# Mutating a minibinder against a Streptomyces TetR family protein

The target was a protein from an unclassified Streptomyces that contains the C-terminal domain of a TetR family transcriptional regulator. The sequence used may represent just one domain.

Target sequence: MAHYLAGAVDDDRDTCIARYELFLEVARRPHLRPALDAWGDAQRRAFAVELAAAGADDPEGDAAHLLTLLNGLILEQLAAPEPDFERTRLRPAIERYLVGPGSGGAM

Starting minibinder, 86 residues: SSSYNIDPEDYRRLKRALEDAETAEERFRLLLEFLRRYGAVPKVSFLIEAIEENKDDPEKFKFYVEFLEVFVEKLYRRSAERRARQ

The site on the target was mostly helical. Leu22, Val26, Leu32, Ala35, Leu36 and Trp39 formed a hydrophobic patch, bordered by Arg29 and His31, while Asp11, Asp12, Asp14, Glu21 and Glu25 formed an acidic stretch. The binder met this surface with its third and fourth helices and its N-terminal loop.

None of these binders was made or tested, so every structure and binding effect is a prediction. Each trial mutated the parent sequence, meaning the best design up to that point, and was compared with it.

## Helix 4 and the hydrophobic patch

When we introduced F63H, Y64L and F67W in trial 1, what we saw was much looser predicted binding. In helix 4, the binder's Phe67 had nestled against the whole hydrophobic patch. Tryptophan kept those neighbors and added a hydrogen bond to the backbone of target Leu22. The new His63 likewise stayed beside target His31 and bonded to its backbone. Binder Tyr64 had covered target Pro34, Ala35 and Ala38, whereas leucine reached only Ala35. The bulk of tryptophan may have been costly, but the contacts did not explain so large a drop.

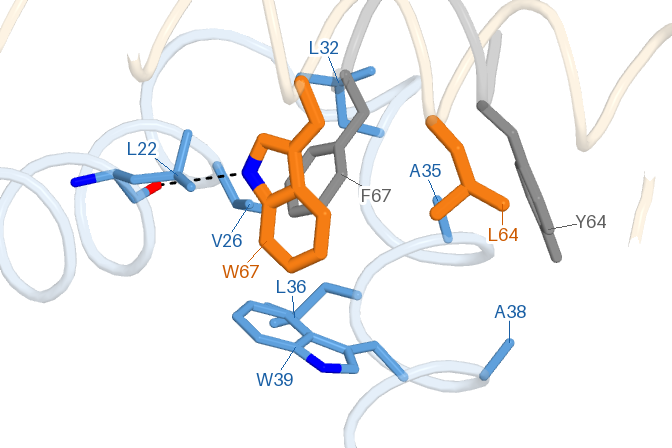
F67W and Y64L near target Leu22, Ala35 and Trp39, with old side chains in gray, new ones in orange and target residues in blue. These views use one predicted model apiece and draw its polar contacts as dashes; the description keeps to bonds found in a majority of the models.

Edited by Y64E and V70E in trial 2, the binder was predicted to bind less strongly. Glutamate at position 64 gave up target Pro34 and Ala38. Binder Val70 had rested against target Leu22, and its replacement traded that contact for a salt bridge with target Arg29, close to the negative charge of target Glu25. Lost nonpolar contact and charge repulsion plausibly outweighed the new ion pair.

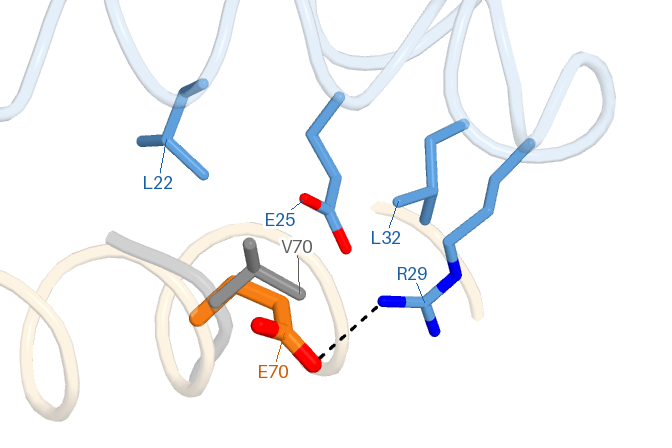
V70E among target Leu22, Glu25, Arg29 and Leu32.

For F63N and F67Y in trial 3, the computed outcome was a binder likely on par with the parent sequence. Tyrosine at position 67 retained all of phenylalanine's partners. Asparagine at position 63 only grazed target His31, where the old ring had leaned, and binder Phe46 gained contact with target Trp39. The patch apparently had room for a hydroxyl, and position 63 did not seem to need a ring.

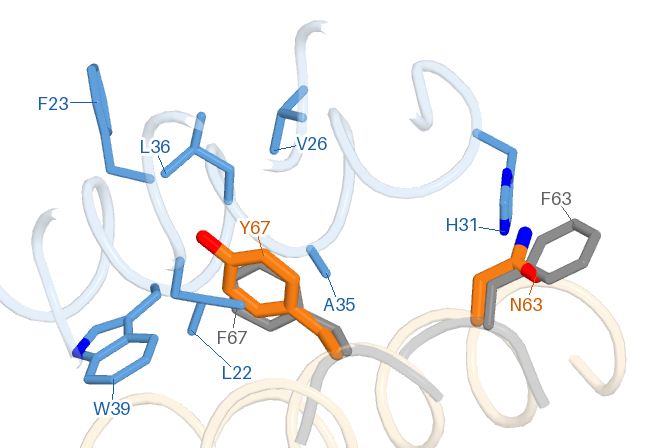
F67Y and F63N with target Leu22, Val26, His31 and Trp39.

The S1N and E66D variant of trial 4 was expected to bind far less tightly than the parent sequence. Binder Glu66 had hydrogen-bonded to target His31 and lain against both His31 and Leu32. Aspartate, with the same charge but one methylene less, managed only a faint contact with Leu32. In the binder's loop, position 1 remained marginal, and Tyr4 gained a hydrogen bond to target Asp12. Lost reach at position 66 was the likelier cause, although that mutation was not tested alone.

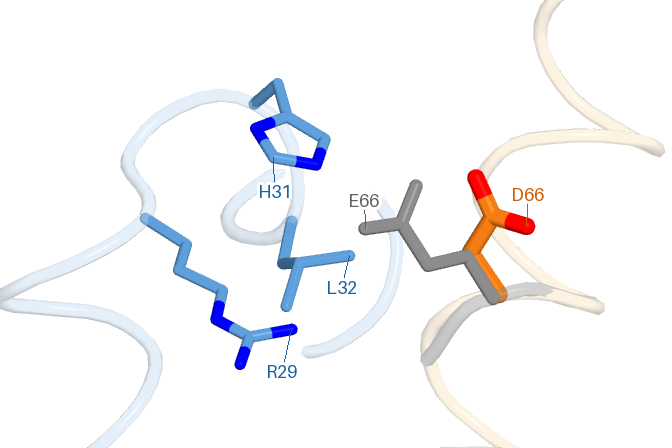
E66D beside target Arg29, His31 and Leu32.

## Helix 3 and the edges of the site

Introducing L47K, E66A and K74R in trial 5 gave much looser predicted binding. The variant could not be placed reliably on the target, so only the old contacts offered clues. Binder Leu47, in helix 3, had lain against target Trp39, and lysine put a charge in that nonpolar position. Alanine at position 66 could not supply the hydrogen bond to target His31. Arginine preserved the charge with which binder Lys74 had paired with target Glu25, but changed its shape.

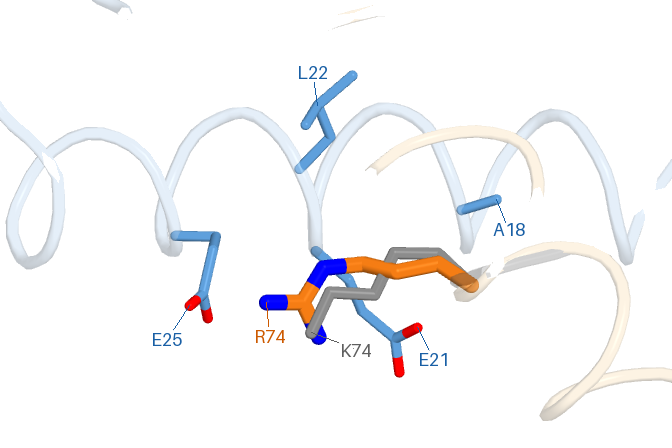
K74R, superimposed on the parent's pose, with target Ala18, Glu21, Leu22 and Glu25.

With S1M and K43E in trial 6, the binder was modelled as holding the target less strongly. Binder Lys43, in helix 3, had formed a salt bridge with target Asp12. Glutamate still touched target Thr15 but set a negative charge next to that aspartate. Methionine at position 1 found no stable partner, and serine had done little there, so the switch from attraction to repulsion was the more plausible cause.

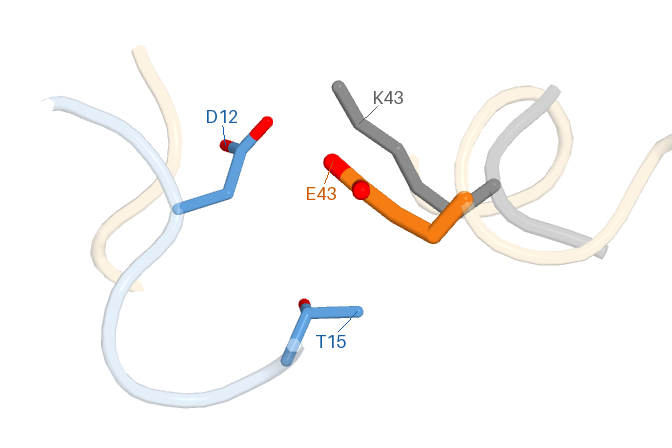
K43E next to target Asp12 and Thr15.

For Y4F and A50V in trial 7, the prediction was a binder likely tighter than the parent sequence. Binder Ala50, in helix 3, had scarcely reached target Ala38, and valine's extra methyl groups closed the gap. Phenylalanine at loop position 4 only brushed target Thr15, remaining as peripheral as tyrosine had been, while binder Leu75 gained contact with target Ala18. Better nonpolar packing was a reasonable explanation, though neither mutation was isolated. Both were carried forward into the new parent sequence.

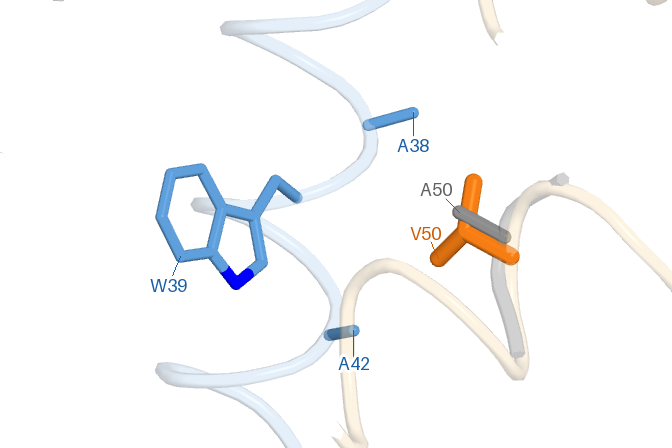
A50V with target Ala38, Trp39 and Ala42.

The S2K, V70A and K74E variant of trial 8 was expected to bind far less tightly than this new parent. No dependable model of the complex emerged. Previously, binder Ser2 had hydrogen-bonded to the backbone of target Asp11, Val70 had touched target Leu22, and Lys74 had paired with target Glu25. In that arrangement, alanine would cover less of the leucine, and glutamate at position 74 would face target Glu21 and Glu25, a probable source of repulsion.

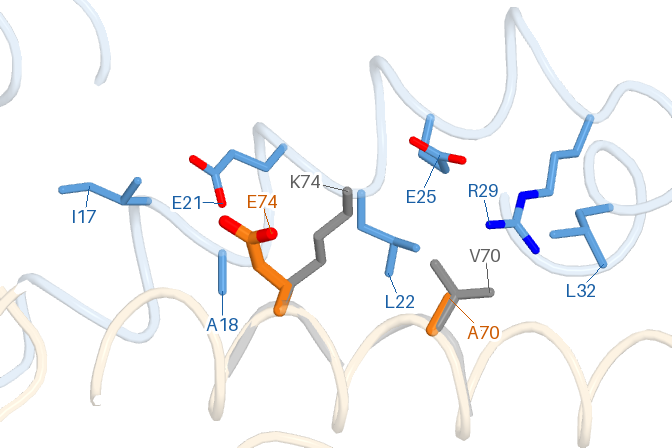
K74E and V70A, superimposed on the parent's pose, near target Glu21, Leu22 and Glu25.

When we introduced F4L, K43R and E66W in trial 9, we saw looser computed binding. Arginine at position 43 kept the salt bridge with target Asp12, touched target Ala8 and bonded to the backbone of target Gly7. Leucine at position 4 stayed peripheral. Tryptophan at position 66 kept target Leu32 but lost target His31, as did binder Phe63. Disruption around that histidine may have outweighed the gains, which included a salt bridge from binder Glu53 to target Arg45.

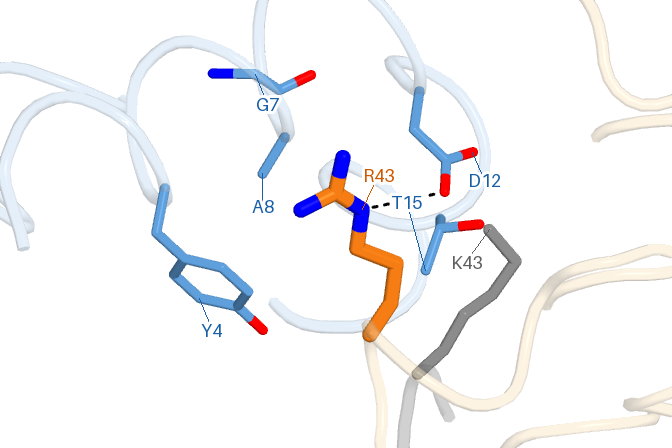
K43R with target Gly7, Ala8, Asp12 and Thr15.

## Aromatic and charged positions along both helices

Edited by F46Q, Y64L and L75F in trial 10, the binder was predicted to bind about as strongly as before. Glutamine at position 46, in helix 3, kept target Ala42 and Gln43 but lost Ala46. Leucine at position 64 again reached only target Ala35, and phenylalanine at position 75 merely skimmed target Thr15 and Ala18, where leucine had sat closely. New salt bridges, from binder Glu73 to target Arg29 and from binder Arg78 to target Asp14 in place of Glu21, may have compensated. The parent sequence was kept.

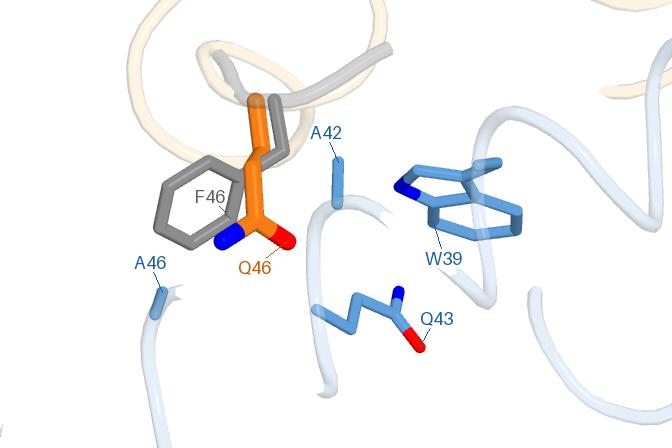
F46Q near target Trp39, Ala42, Gln43 and Ala46.

For E66R, F67V and L75F in trial 11, the computed outcome was a binder likely much looser than the parent sequence. Its position on the target was too uncertain to assign contacts. Valine could hardly fill the space that binder Phe67 had occupied, and arginine at position 66 would replace the partner of target His31 with a positive charge near target Arg29. Since L75F had just been tolerated in other company, these two were the stronger suspects.

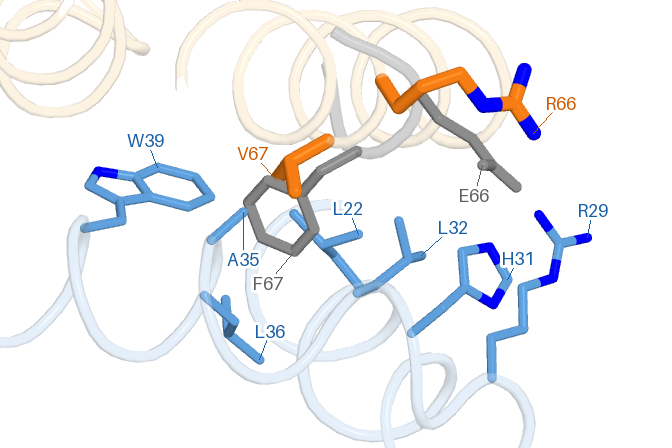
F67V and E66R with target Arg29, His31, Leu32 and Trp39.

The F46Y, K74H and R82Y variant of trial 12 was expected to bind less tightly than the parent sequence. Tyrosine at position 46 preserved phenylalanine's contacts. Histidine at position 74 replaced the salt bridge to target Glu25 with a hydrogen bond. Farther along helix 4, binder Arg82 had paired with target Asp14, whereas tyrosine made no lasting contact. Binder Glu66 also lost its hold on target His31, so weakened polar pairing in several places could have contributed.

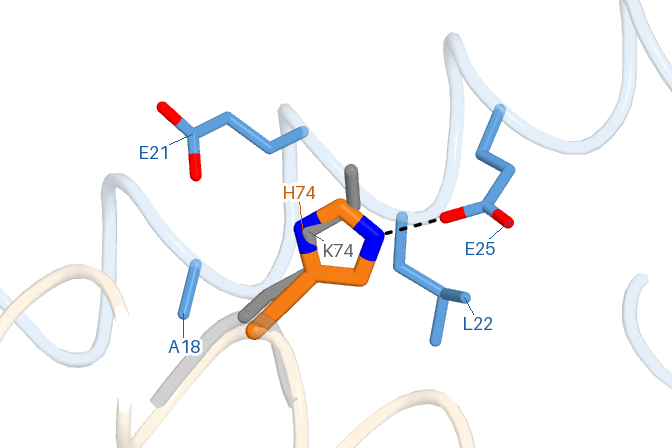
K74H beside target Ala18, Glu21, Leu22 and Glu25.

Introducing E66R, R78E and R82V in trial 13 led to much looser predicted binding, with no trustworthy bound structure. In the parent, binder Arg78 had paired with target Glu21, and Arg82 with target Asp14. Reversing one charge and removing the other probably left this end of helix 4 poorly matched to the acidic stretch. The variant also gave up the glutamate that had bonded to target His31, so the loss could not be assigned to one position.

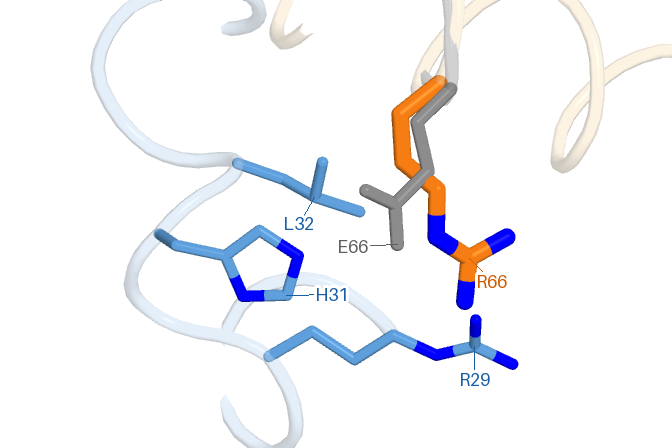
E66R, superimposed on the parent's pose, near target Arg29, His31 and Leu32.

With F46S, F67V and V70K in trial 14, the binder was modelled as binding less strongly. Serine at position 46 exchanged the ring's packing for a hydrogen bond to target Trp39. Valine at position 67 no longer reached target Leu22, Val26 or Leu36. Lysine at position 70 left target Leu22 and paired with target Glu25, but lay near the positive Arg29 of the target. This mirrored V70E: either charge found an attractive neighbor and a repulsive one. Thinner hydrophobic coverage plausibly contributed as well.

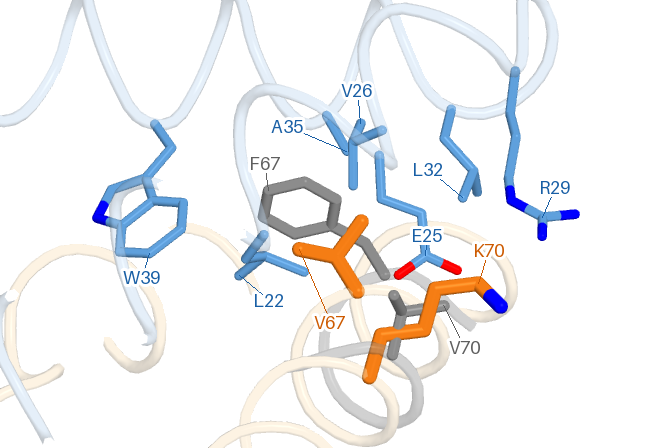
F67V and V70K among target Leu22, Glu25, Val26, Arg29 and Trp39.

## The N-terminal loop and helix 4 along the acidic stretch

For S3G, F63I and R78A in trial 15, the prediction was a binder likely tighter than the parent sequence. Isoleucine at position 63 leaned on target Leu32 instead of His31, a natural aliphatic pairing. Alanine at position 78 still touched target Asp14 and Ile17, despite losing the salt bridge to Glu21.

Glycine at position 3, like serine, made little contact itself. Around it, however, binder Ser1 met target Asp12, binder Phe4 gained a backbone hydrogen bond to target Asp14, and binder Lys43 added a salt bridge with target Asp11. Glycine's flexibility may have let the loop settle, but the credit could not be divided. All three mutations entered the parent sequence.

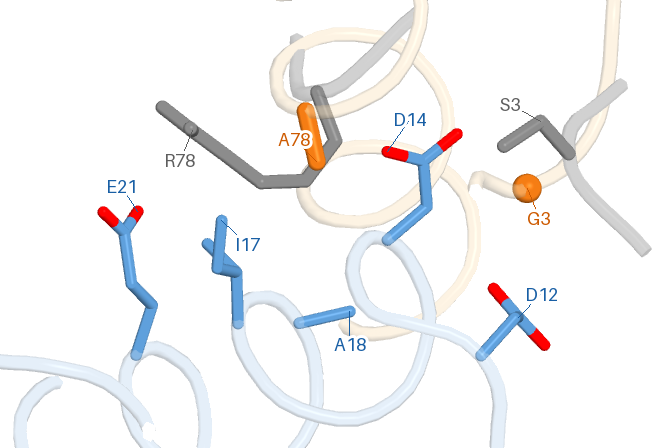
R78A and S3G with target Asp12, Asp14, Ile17 and Glu21.

The E66Y, K74W and R82Y variant of trial 16 was expected to bind less tightly than the updated parent. Tyrosine at position 66 hydrogen-bonded to target Arg29 instead of His31. Tryptophan at position 74 kept lysine's neighbors but offered target Glu25 a hydrogen bond in place of a salt bridge, and tyrosine at position 82 hardly reached target Asp14. Binder Phe67 also slipped from target Val26. Together, these bulky neutral rings seemed a poorer fit for the polar border.

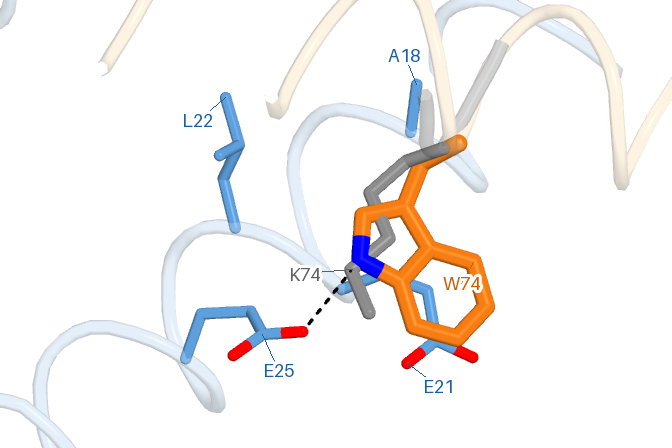
K74W near target Ala18, Glu21, Leu22 and Glu25.

When we introduced F4H, E66L and V70I in trial 17, predicted binding held roughly steady. Leucine at position 66 lost target His31 but kept Leu32, which isoleucine at position 70 now touched alongside target Leu22. Histidine at position 4 hydrogen-bonded to target Asp12 and Thr15, replacing the backbone bond to Asp14. The bond to His31 thus appeared dispensable when other contacts could compensate. These mutations were not retained.

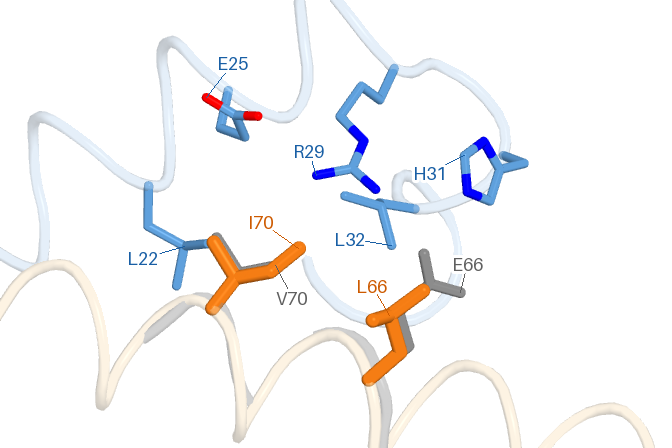
V70I and E66L with target Leu22, His31 and Leu32.

Edited by S2N and K74G in trial 18, the binder was predicted to bind about as strongly as the parent sequence. Position 2 kept its main-chain hydrogen bond with target Asp14, which needed no particular side chain. Glycine at position 74 gave up the salt bridge to target Glu25 and most of lysine's packing, but binder Arg77 formed a salt bridge with target Glu21. A neighboring positive charge may therefore have stood in for the lysine. The parent sequence stayed unchanged.

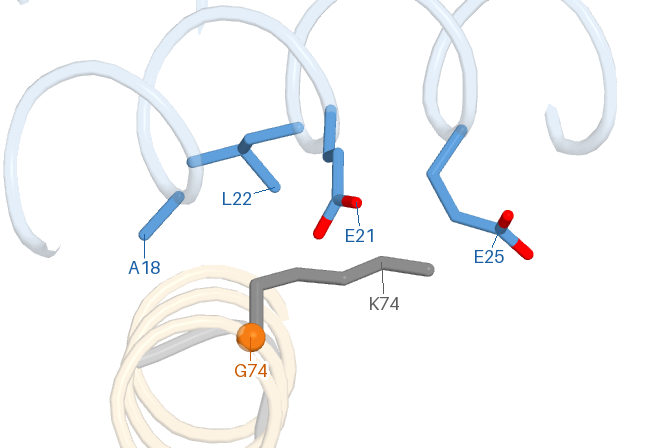
K74G beside target Ala18, Glu21, Leu22 and Glu25.

## The whole interface

The best design came from trial 15 and carried S3G, Y4F, A50V, F63I and R78A. It was predicted to bind far better than the starting design, with a confidently modelled interface.

Final sequence: SSGFNIDPEDYRRLKRALEDAETAEERFRLLLEFLRRYGAVPKVSFLIEVIEENKDDPEKFKIYVEFLEVFVEKLYRASAERRARQ

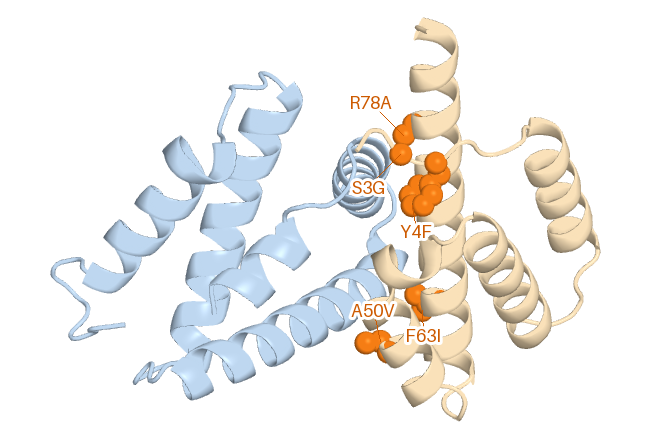
The final complex, with the target in pale blue, the binder in pale orange and side chains that differ from the start as orange spheres.

The predictions favored a binder with a nonpolar center. Phenylalanine or tyrosine at position 67 covered the target's hydrophobic patch, with valine or isoleucine at position 70 against target Leu22. Binder Phe71, never mutated, also met that leucine, while binder Val44 and Leu47 lay against target Trp39. Valine at position 50 and isoleucine at position 63 extended this surface. Positions 46, 64 and 75 tolerated a joint change, and position 66 was compatible with glutamate or, with accompanying mutations, leucine.

Along the target's acidic stretch, the predictions favored positive charges at binder positions 43 and 82 and at or near 74, together with a glycine-containing loop that bonded through its backbone. Alanine sufficed at position 78. They disfavored variants with acids at positions 43, 74 or 78, either charge at 70, valine or tryptophan at 67, and aspartate, alanine, arginine or large aromatics at 66. Because every trial combined mutations, these preferences for individual positions remained inferences.